# Nanobody recognition of a cytochrome b5 domain protein

The target is a cytochrome b5 heme-binding domain-containing protein from Triparma laevis.

Target sequence: MQLDTLVLGFGLMDWNRLKQSSKDLPQLRGTGLKNYTLEEVRNHKSLHDCWIVLRGVVYNVSAYLAYHPGGSRIIEKFAGEECTEEFDKYHQWVNIEGLVGVLKVGFIAKK

Starting nanobody, numbered sequentially along the chain: QVQLVESGGGLVQAGGSLRLSCAASGITIDDYVMAWYRQDPGKQRALVARILTPRLTLYDDSVKGRFTISRDNAKNTVHLQMNSLKPEDTAVYYCNAVRYGGSQQYWGQGTQVTVSS

The two are predicted to dock like this:
Amino acid sequence: MQLDTLVLGFGLMDWNRLKQSSKDLPQLRGTGLKNYTLEEVRNHKSLHDCWIVLRGVVYNVSAYLAYHPGGSRIIEKFAGEECTEEFDKYHQWVNIEGLVGVLKVGFIAKK
Amino acid sequence: QVQLVESGGGLVQAGGSLRLSCAASGITIDDYVMAWYRQDPGKQRALVARILTPRLTLYDDSVKGRFTISRDNAKNTVHLQMNSLKPEDTAVYYCNAVRYGGSQQYWGQGTQVTVSS
């Protein structure tokens, strides 16, 4: 394990444990999945309220940020943005649905 | 330099209450995941409560319903309200800050909580 990428309580096993024990990590608060425009997604670009778009799916990754092994830099770059191409460049070996599927908040609306 | 300074620990009878405070300097807690951990002699630190996002708090099962973590960003402080205390809550309690999406982690010096029967 590299020391500068490991923080106590924020490894992959800790993330998996959190996913299994928590009910509303994307903070939907009962609203269900919704359609969003990219303009609406751009309103969610803070570290406390961080959304990204991958393959037309909108994720609230706020709960995941502390667990990301590459640190905040890559996520800060994509906060509030469509990031499919850039994401695939760096994460081609990652099972995305297994990692962040529970963080879905909706989908990008057509037009 | 970053400092986290805990206060509010002490000796209390079982069933009583304590309120721990963590004053932060050198950082703005808005940007950090704030938490309280405990440490028993000879053991690793264990999570007690965490504000993972402004709207998502996590608690160890043993303290749910009795302890409440809160933050006051204007005063740059985090609190742990400890109610219905039990002897098994006796430990040193540490304030912890981890930057959102980063690898920076800070700890306080700890404050002793002792709960007598």
């Amino acid at each position: 394990m590299q020391l500068d990428t490991l923080v106590l309580g924020f490894g992959l096993m800790d993330w998996n444990r959190l996913k299994q024990s928590s009910k509303d990590l994307p903070q939907l608060r009962g609203t269900g999945l919704k359609n969003y425009t990219l303009e609406e997604v751009r309103n969610h670009k803070s570290l406390h309220d961080c959304w990204i778009v991958l393959r037309g799916v909108v994720y609230n990754v706020s709960a995941y940020l502390a667990y990301h092994p590459g640190g905040s830099r890559i996520i800060e770059k994509f906060a509030g943005e469509e990031c499919t191409e850039e994401f695939d460049k760096y994460h081609q070996w990652v099972n995305i649905e297994g990692l962040v599927g529970v963080l879905k908040v909706g989908f990008i609306a057509k037009k | 330099q970053v400092q986290l300074v805990e206060s509010g620990g002490g000796l209390v009878q079982a069933g009583g209450s304590l309120r721990l405070s963590c004053a932060a300097s050198g950082i703005t807690i808005d940007d950090y995941v704030m938490a309280w951990y405990r440490q028993d002699p000879g053991k690793q630190r264990a999570l007690v409560a965490r504000i993972l996002t402004p709207r998502l708090t996590l608690y160890d099962d043993s303290v749910k319903g009795r302890f409440t973590i809160s933050r006051d960003n204007a005063k740059n402080t985090v609190h742990l309200q400890m109610n219905s205390l039990k002897p098994e809550d006796t430990a040193v309690y540490y304030c912890n800050a981890v930057r959102y999406g980063g690898s920076q982690q800070y700890w306080g010096q700890g404050t002793q909580v002792t709960v007598s029967s």

All structures and effects on binding described here are computed predictions, presumably reasonable but not measured.

1. The first mutant changes T to V at position 53 in CDR2 and G to T at position 101 in CDR3. T53 hydrogen-bonds to target Q27 and touches S62, while the G101 backbone bonds to target S72. The mutant ranks higher than the start and becomes the reference, the design on which further mutations are made. V53 rests against target Q27, S62 and A63, T101 hydrogen-bonds to target E76, and binder Y100 gains a backbone bond to target A66. Either mutation could supply the benefit.

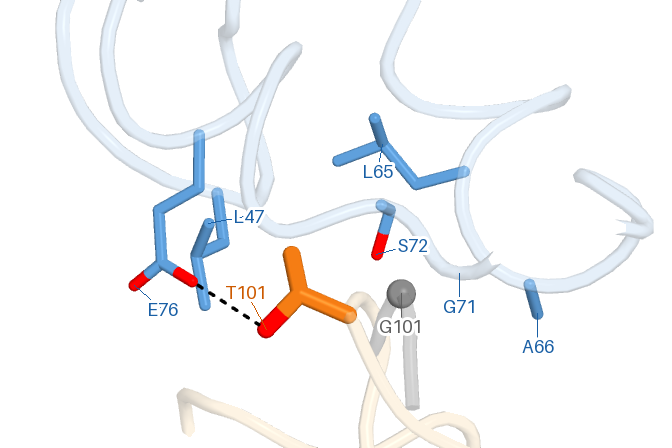
G to T at position 101 near target S72 and E76, with the old residue gray, the new orange and the target blue. Each close-up shows one of several predicted models, with close polar atoms joined by dashes; the description keeps to bonds found in a majority of the models.

2. Y to I at position 100 accompanies T to L at position 101. Y100 contacts target L47, H48 and L65 besides A66, and T101 bonds to target E76. Predicted binding is essentially unchanged, so the reference stays. I100 touches target L47 and L65, and L101 meets L47 and S72. New contacts, including a hydrogen bond from binder D30 to target H48, may offset the lost bonds.

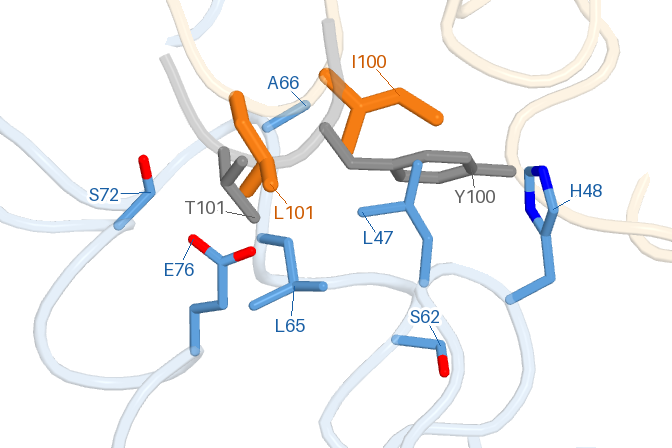
Y to I at position 100 and T to L at position 101, with target L47, L65 and S72.

3. This mutant combines R to F at position 50, which lies against target F10, with Y to F at position 100, beside target L47, H48 and L65. It scores far below the reference and is dropped. No reliable bound arrangement emerges, so contacts cannot show which mutation is responsible.

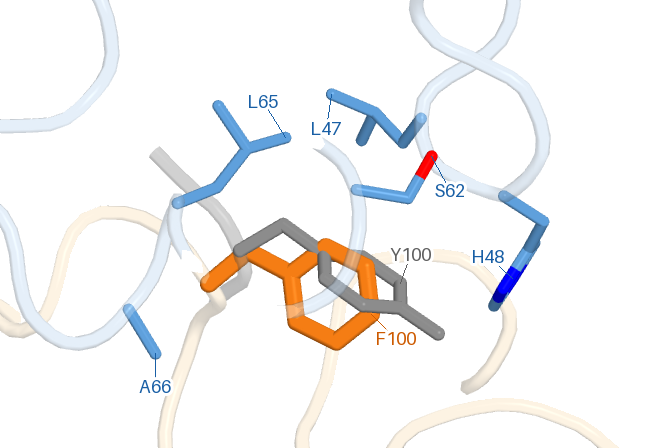
Y to F at position 100, with target L47, H48 and L65.

4. In CDR2, L to R at position 52 joins L to R at position 56. L52 contacts target A63 and Y67, whereas L56 only grazes target L25 and Q27. The pair is predicted to be severely damaging. The binder's placement is uncertain, but burying a charge near A63 and Y67 could be costly.

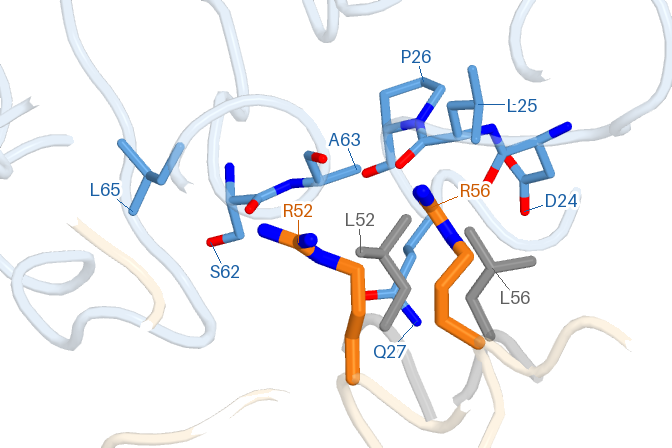
L to R at positions 52 and 56, overlaid on the reference pose beside target L25, Q27 and A63.

5. R to D at position 55 reverses the charge of a side chain lying against target R29. Predicted binding is greatly reduced, and no dependable complex results. Although relieving a like-charge pairing looks attractive, arginines can stack, and the short aspartate may forfeit that contact.

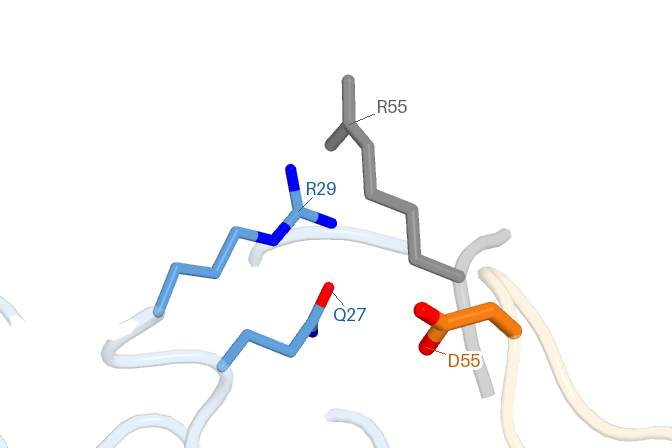
R to D at position 55, with target Q27 and R29.

6. The mutations are L to F at position 58, which touches target L18, and T to N at position 101, the partner of target E76. The mutant ranks far lower, with its contacts unresolved. The ring may crowd L18, or asparagine may fit poorly beside E76.

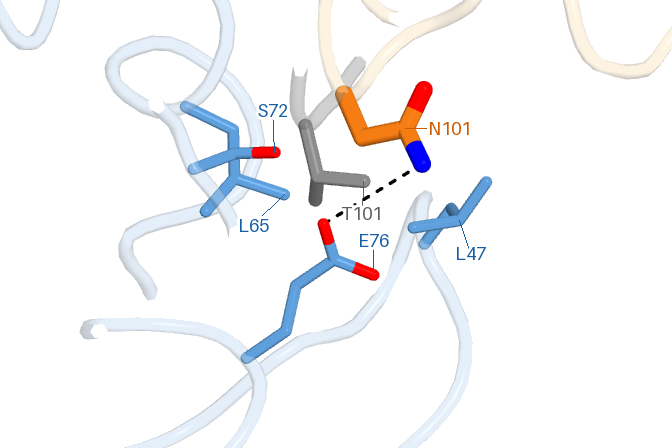
T to N at position 101, with target S72 and E76.

7. V to N at position 53 comes with R to Y at position 55. V53 sits against target Q27, S62 and A63, and R55 against target R29. This mutant is predicted to bind much more weakly. Without a trustworthy structure, loss of either the valine's packing or the arginine's reach remains plausible.

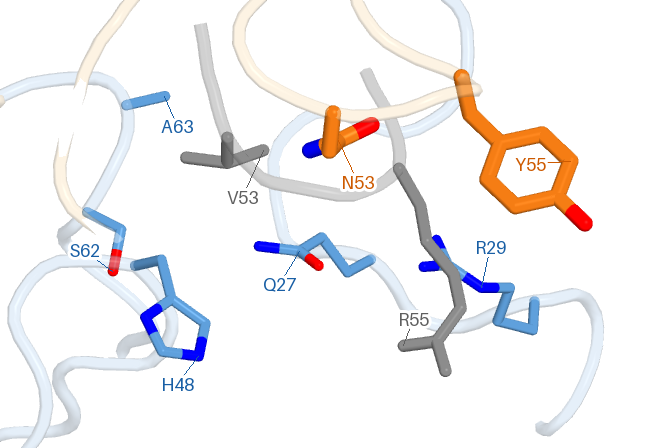
V to N at position 53 and R to Y at position 55, with target Q27, R29 and A63.

8. L to M at position 52 and T to F at position 101 alter the contacts with target A63 and Y67 and the bond to target E76, respectively. The mutant scores far below the reference and cannot be placed reliably. Methionine's flexibility or phenylalanine's bulk might be responsible.

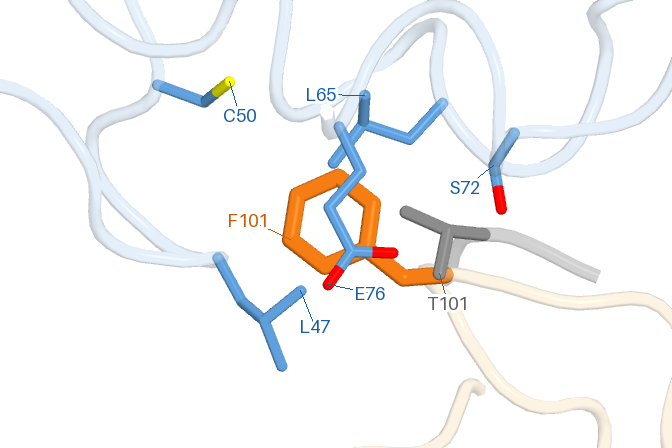
T to F at position 101, with target L47, L65 and E76.

9. Y to Q at position 100 removes the ring that meets target L47, H48 and L65. This single mutation is predicted to be highly damaging. The new contacts are unknown, but glutamine may offer too little nonpolar surface to the two leucines.

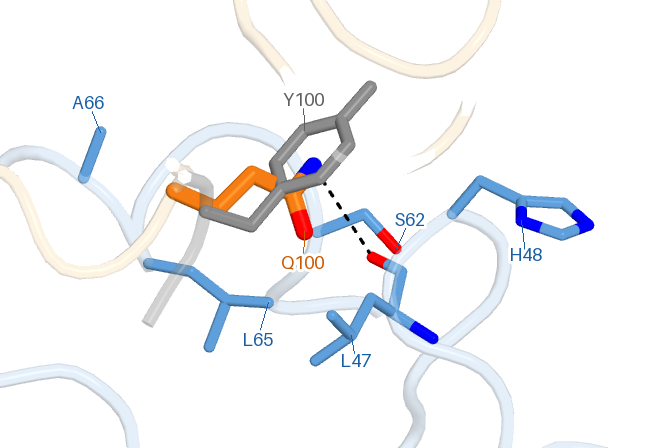
Y to Q at position 100, with target L47, H48 and L65.

10. P to Y at position 54 replaces a proline touching target H48. The mutant ranks far lower and has no well-defined binding mode. Proline may hold CDR2 in shape, or tyrosine may be too large here.

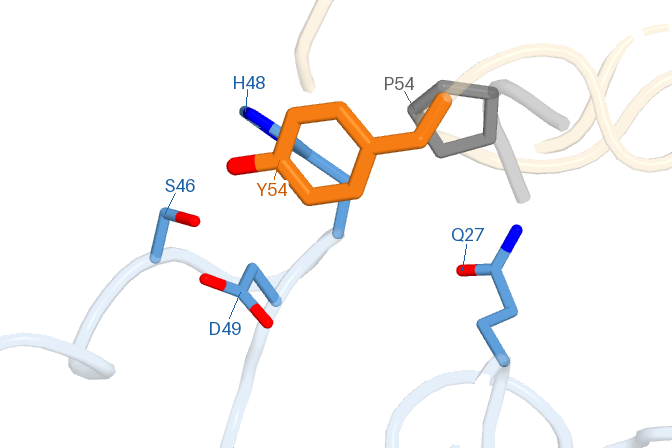
P to Y at position 54, overlaid on the reference pose beside target Q27 and H48.

11. L to Y at position 52, next to target A63 and Y67, is paired with Q to E at position 105, next to target V7. Predicted binding is reduced. The geometry is uncertain, leaving both crowding by the ring and a charge beside V7 as possible causes.

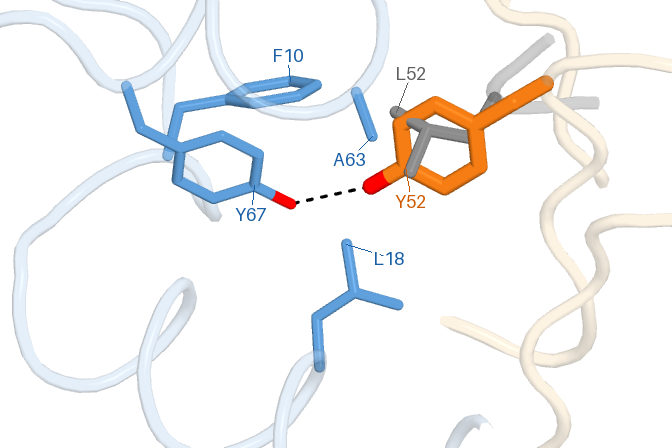
L to Y at position 52, with target A63 and Y67.

12. R to W at position 50 and R to L at position 55 replace the arginines touching target F10 and R29, respectively. Much weaker binding is predicted, with no credible arrangement of the complex. Added hydrophobicity apparently cannot replace what one or both arginines provide.

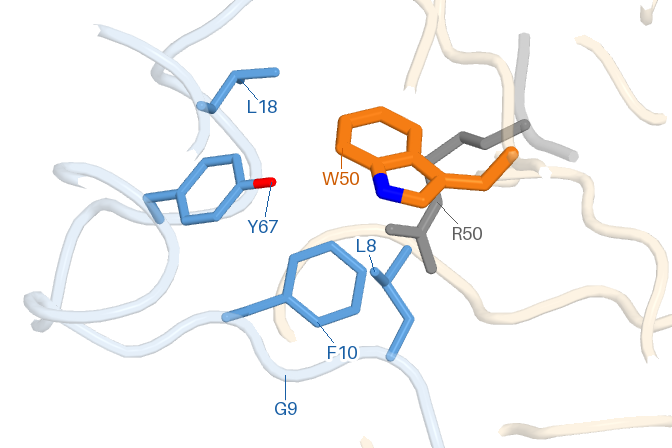
R to W at position 50, with target F10, L18 and Y67.

13. Y to R at position 100 changes the residue that contacts target L47, H48 and L65 and bonds to the A66 backbone. The mutation is predicted to be advantageous and enters the reference. R100 keeps all these contacts, its long hydrocarbon stem presumably standing in for the ring. The contacts alone do not explain the gain.

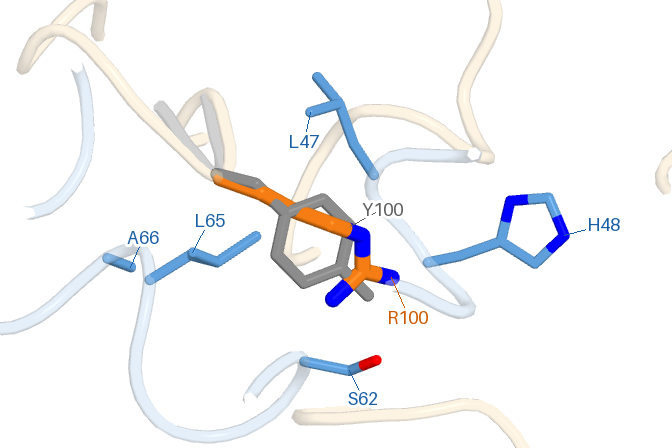
Y to R at position 100, with target L47, H48, L65 and A66.

14. R to I at position 100 is combined with Q to R at position 105. R100 engages target L47, H48, L65 and A66, while Q105 now only brushes target V7 and L8. The mutant scores far below the reference. I100 keeps L47 and L65 but loses H48 and the A66 bond, and R105 finds no steady partner. Binder D30 and V53 also lose target H48 and A63, respectively. Since isoleucine is tolerated in mutant 2, the cost may reflect R105, the different neighbor at 101, or the comparison with arginine.

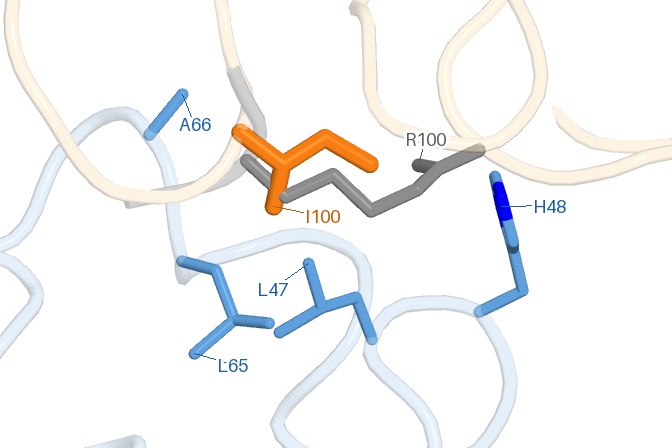
R to I at position 100, with target L47, H48, L65 and A66.

15. D to T at position 30 in CDR1 accompanies L to I at position 52. D30 touches target H48, and L52 touches target A63 and Y67. Predicted binding is improved, and both mutations are carried forward. T30 retains H48, while I52 retains only A63. With no added contact, the cause is unclear, though isoleucine's shape or removal of the charge may help.

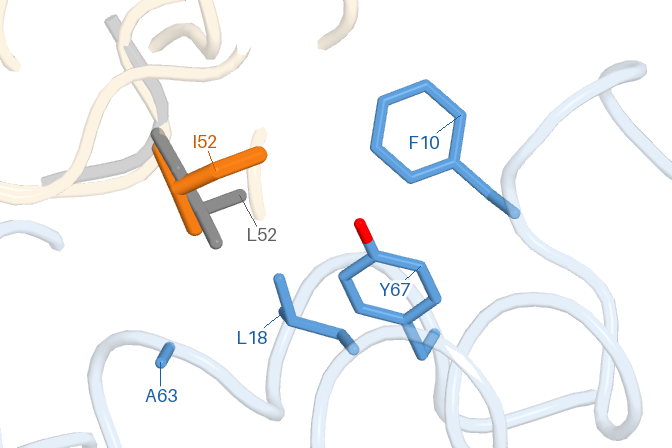
L to I at position 52, with target L18, A63 and Y67.

16. T to N at position 30 varies the side chain resting on target H48. The mutation is predicted to be tolerated, ranking about level, and the reference keeps threonine. N30 adds a hydrogen bond to H48, which perhaps only repays the cost of displacing water.

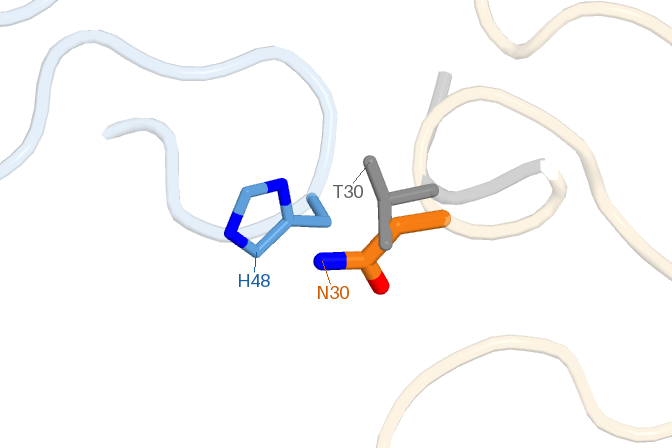
T to N at position 30, with target H48.

17. I to D at position 52 comes with R to Y at position 100. I52 contacts target A63, and R100 engages target L47, H48 and A66. The mutant ranks far lower, with no reliable placement. Because tyrosine serves in earlier references, the likelier cause is a carboxylate facing nonpolar A63, although this pair does not isolate it.

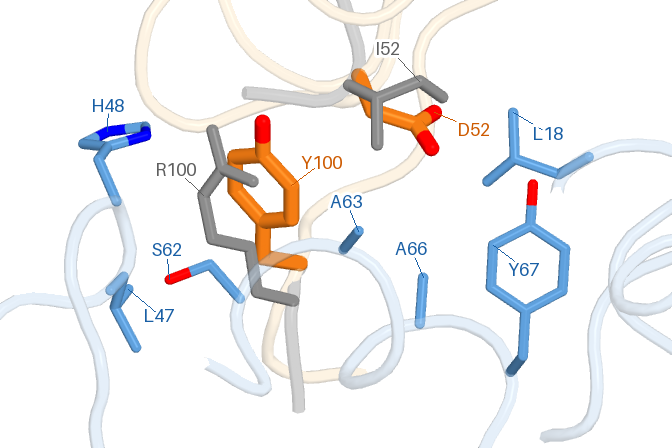
I to D at position 52 and R to Y at position 100, with target L47, H48 and A63.

18. G to F at position 102 adds a ring where glycine lightly touches target D4 and R73. The mutant is predicted to bind more weakly and is set aside. F102 lies against R73, but this may not compensate for losing glycine's backbone freedom.

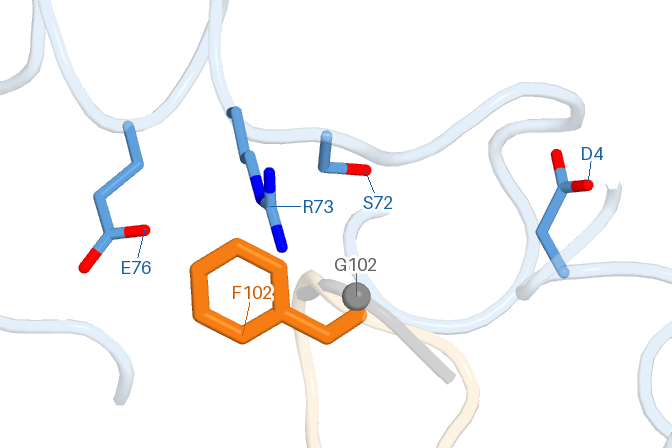
G to F at position 102, with target D4 and R73.

19. T to A at position 30 and L to V at position 56 shorten two side chains. T30 touches target H48, while L56 skims target L18, S22, L25, Q27 and A63. The mutant scores above the reference and replaces it. A30 keeps H48, and V56 settles against L25. Binder P54 gains contact with target Q27, and binder Q105 bonds to the backbone of target L6. One or both smaller residues may let the loops seat more closely.

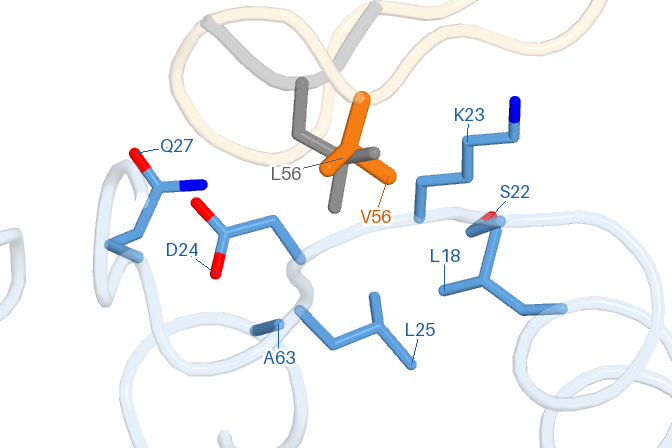
L to V at position 56, with target L18, L25 and Q27.

Mutant 19 is the best design overall and ranks far above the start in predicted binding. It carries the new residues A30, I52, V53, V56, R100 and T101.

Final sequence: QVQLVESGGGLVQAGGSLRLSCAASGITIADYVMAWYRQDPGKQRALVARIIVPRVTLYDDSVKGRFTISRDNAKNTVHLQMNSLKPEDTAVYYCNAVRRTGSQQYWGQGTQVTVSS

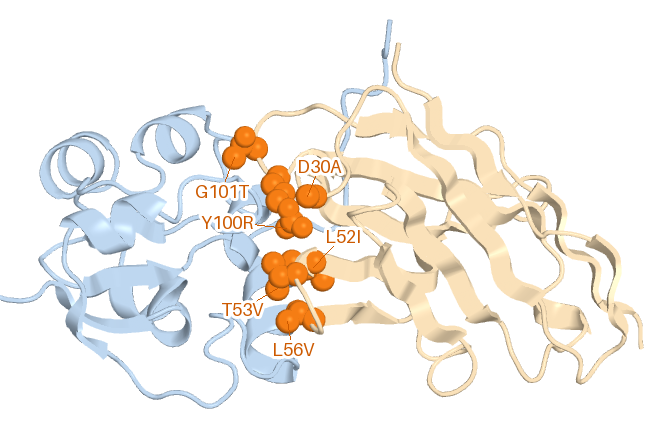
The final complex, with the target pale blue, the binder pale orange and side chains that differ from the start as orange spheres.

The predictions favor compact aliphatic side chains in CDR2: I52 against target L18 and A63, V53 against Q27, S62 and A63, and V56 against L25. Each arrives with a second mutation, so its individual share is uncertain. They also favor keeping binder P54 and R55, the latter forming a salt bridge to target D24 and a hydrogen bond to Q27 in the final model. Binder V33, R50 and V98 cover target F10, and binder L58 covers target L18.

In CDR3, the favored residue at 100 has enough hydrocarbon surface for target L47 and L65, with arginine the best of those tried. Binder R99 and T101 supply polar partners for target E76, while binder G102 and Q105 bond to the target backbone. Position 30 in CDR1 is permissive, with several small residues reaching target H48.

The predictions disfavor aspartate at 55, tyrosine at 54, glutamine at 100 and phenylalanine at 102. On the weaker evidence of paired mutations, they also argue against aromatic residues at 50 or 58, charge at 105, and charged, aromatic or methionine side chains at 52.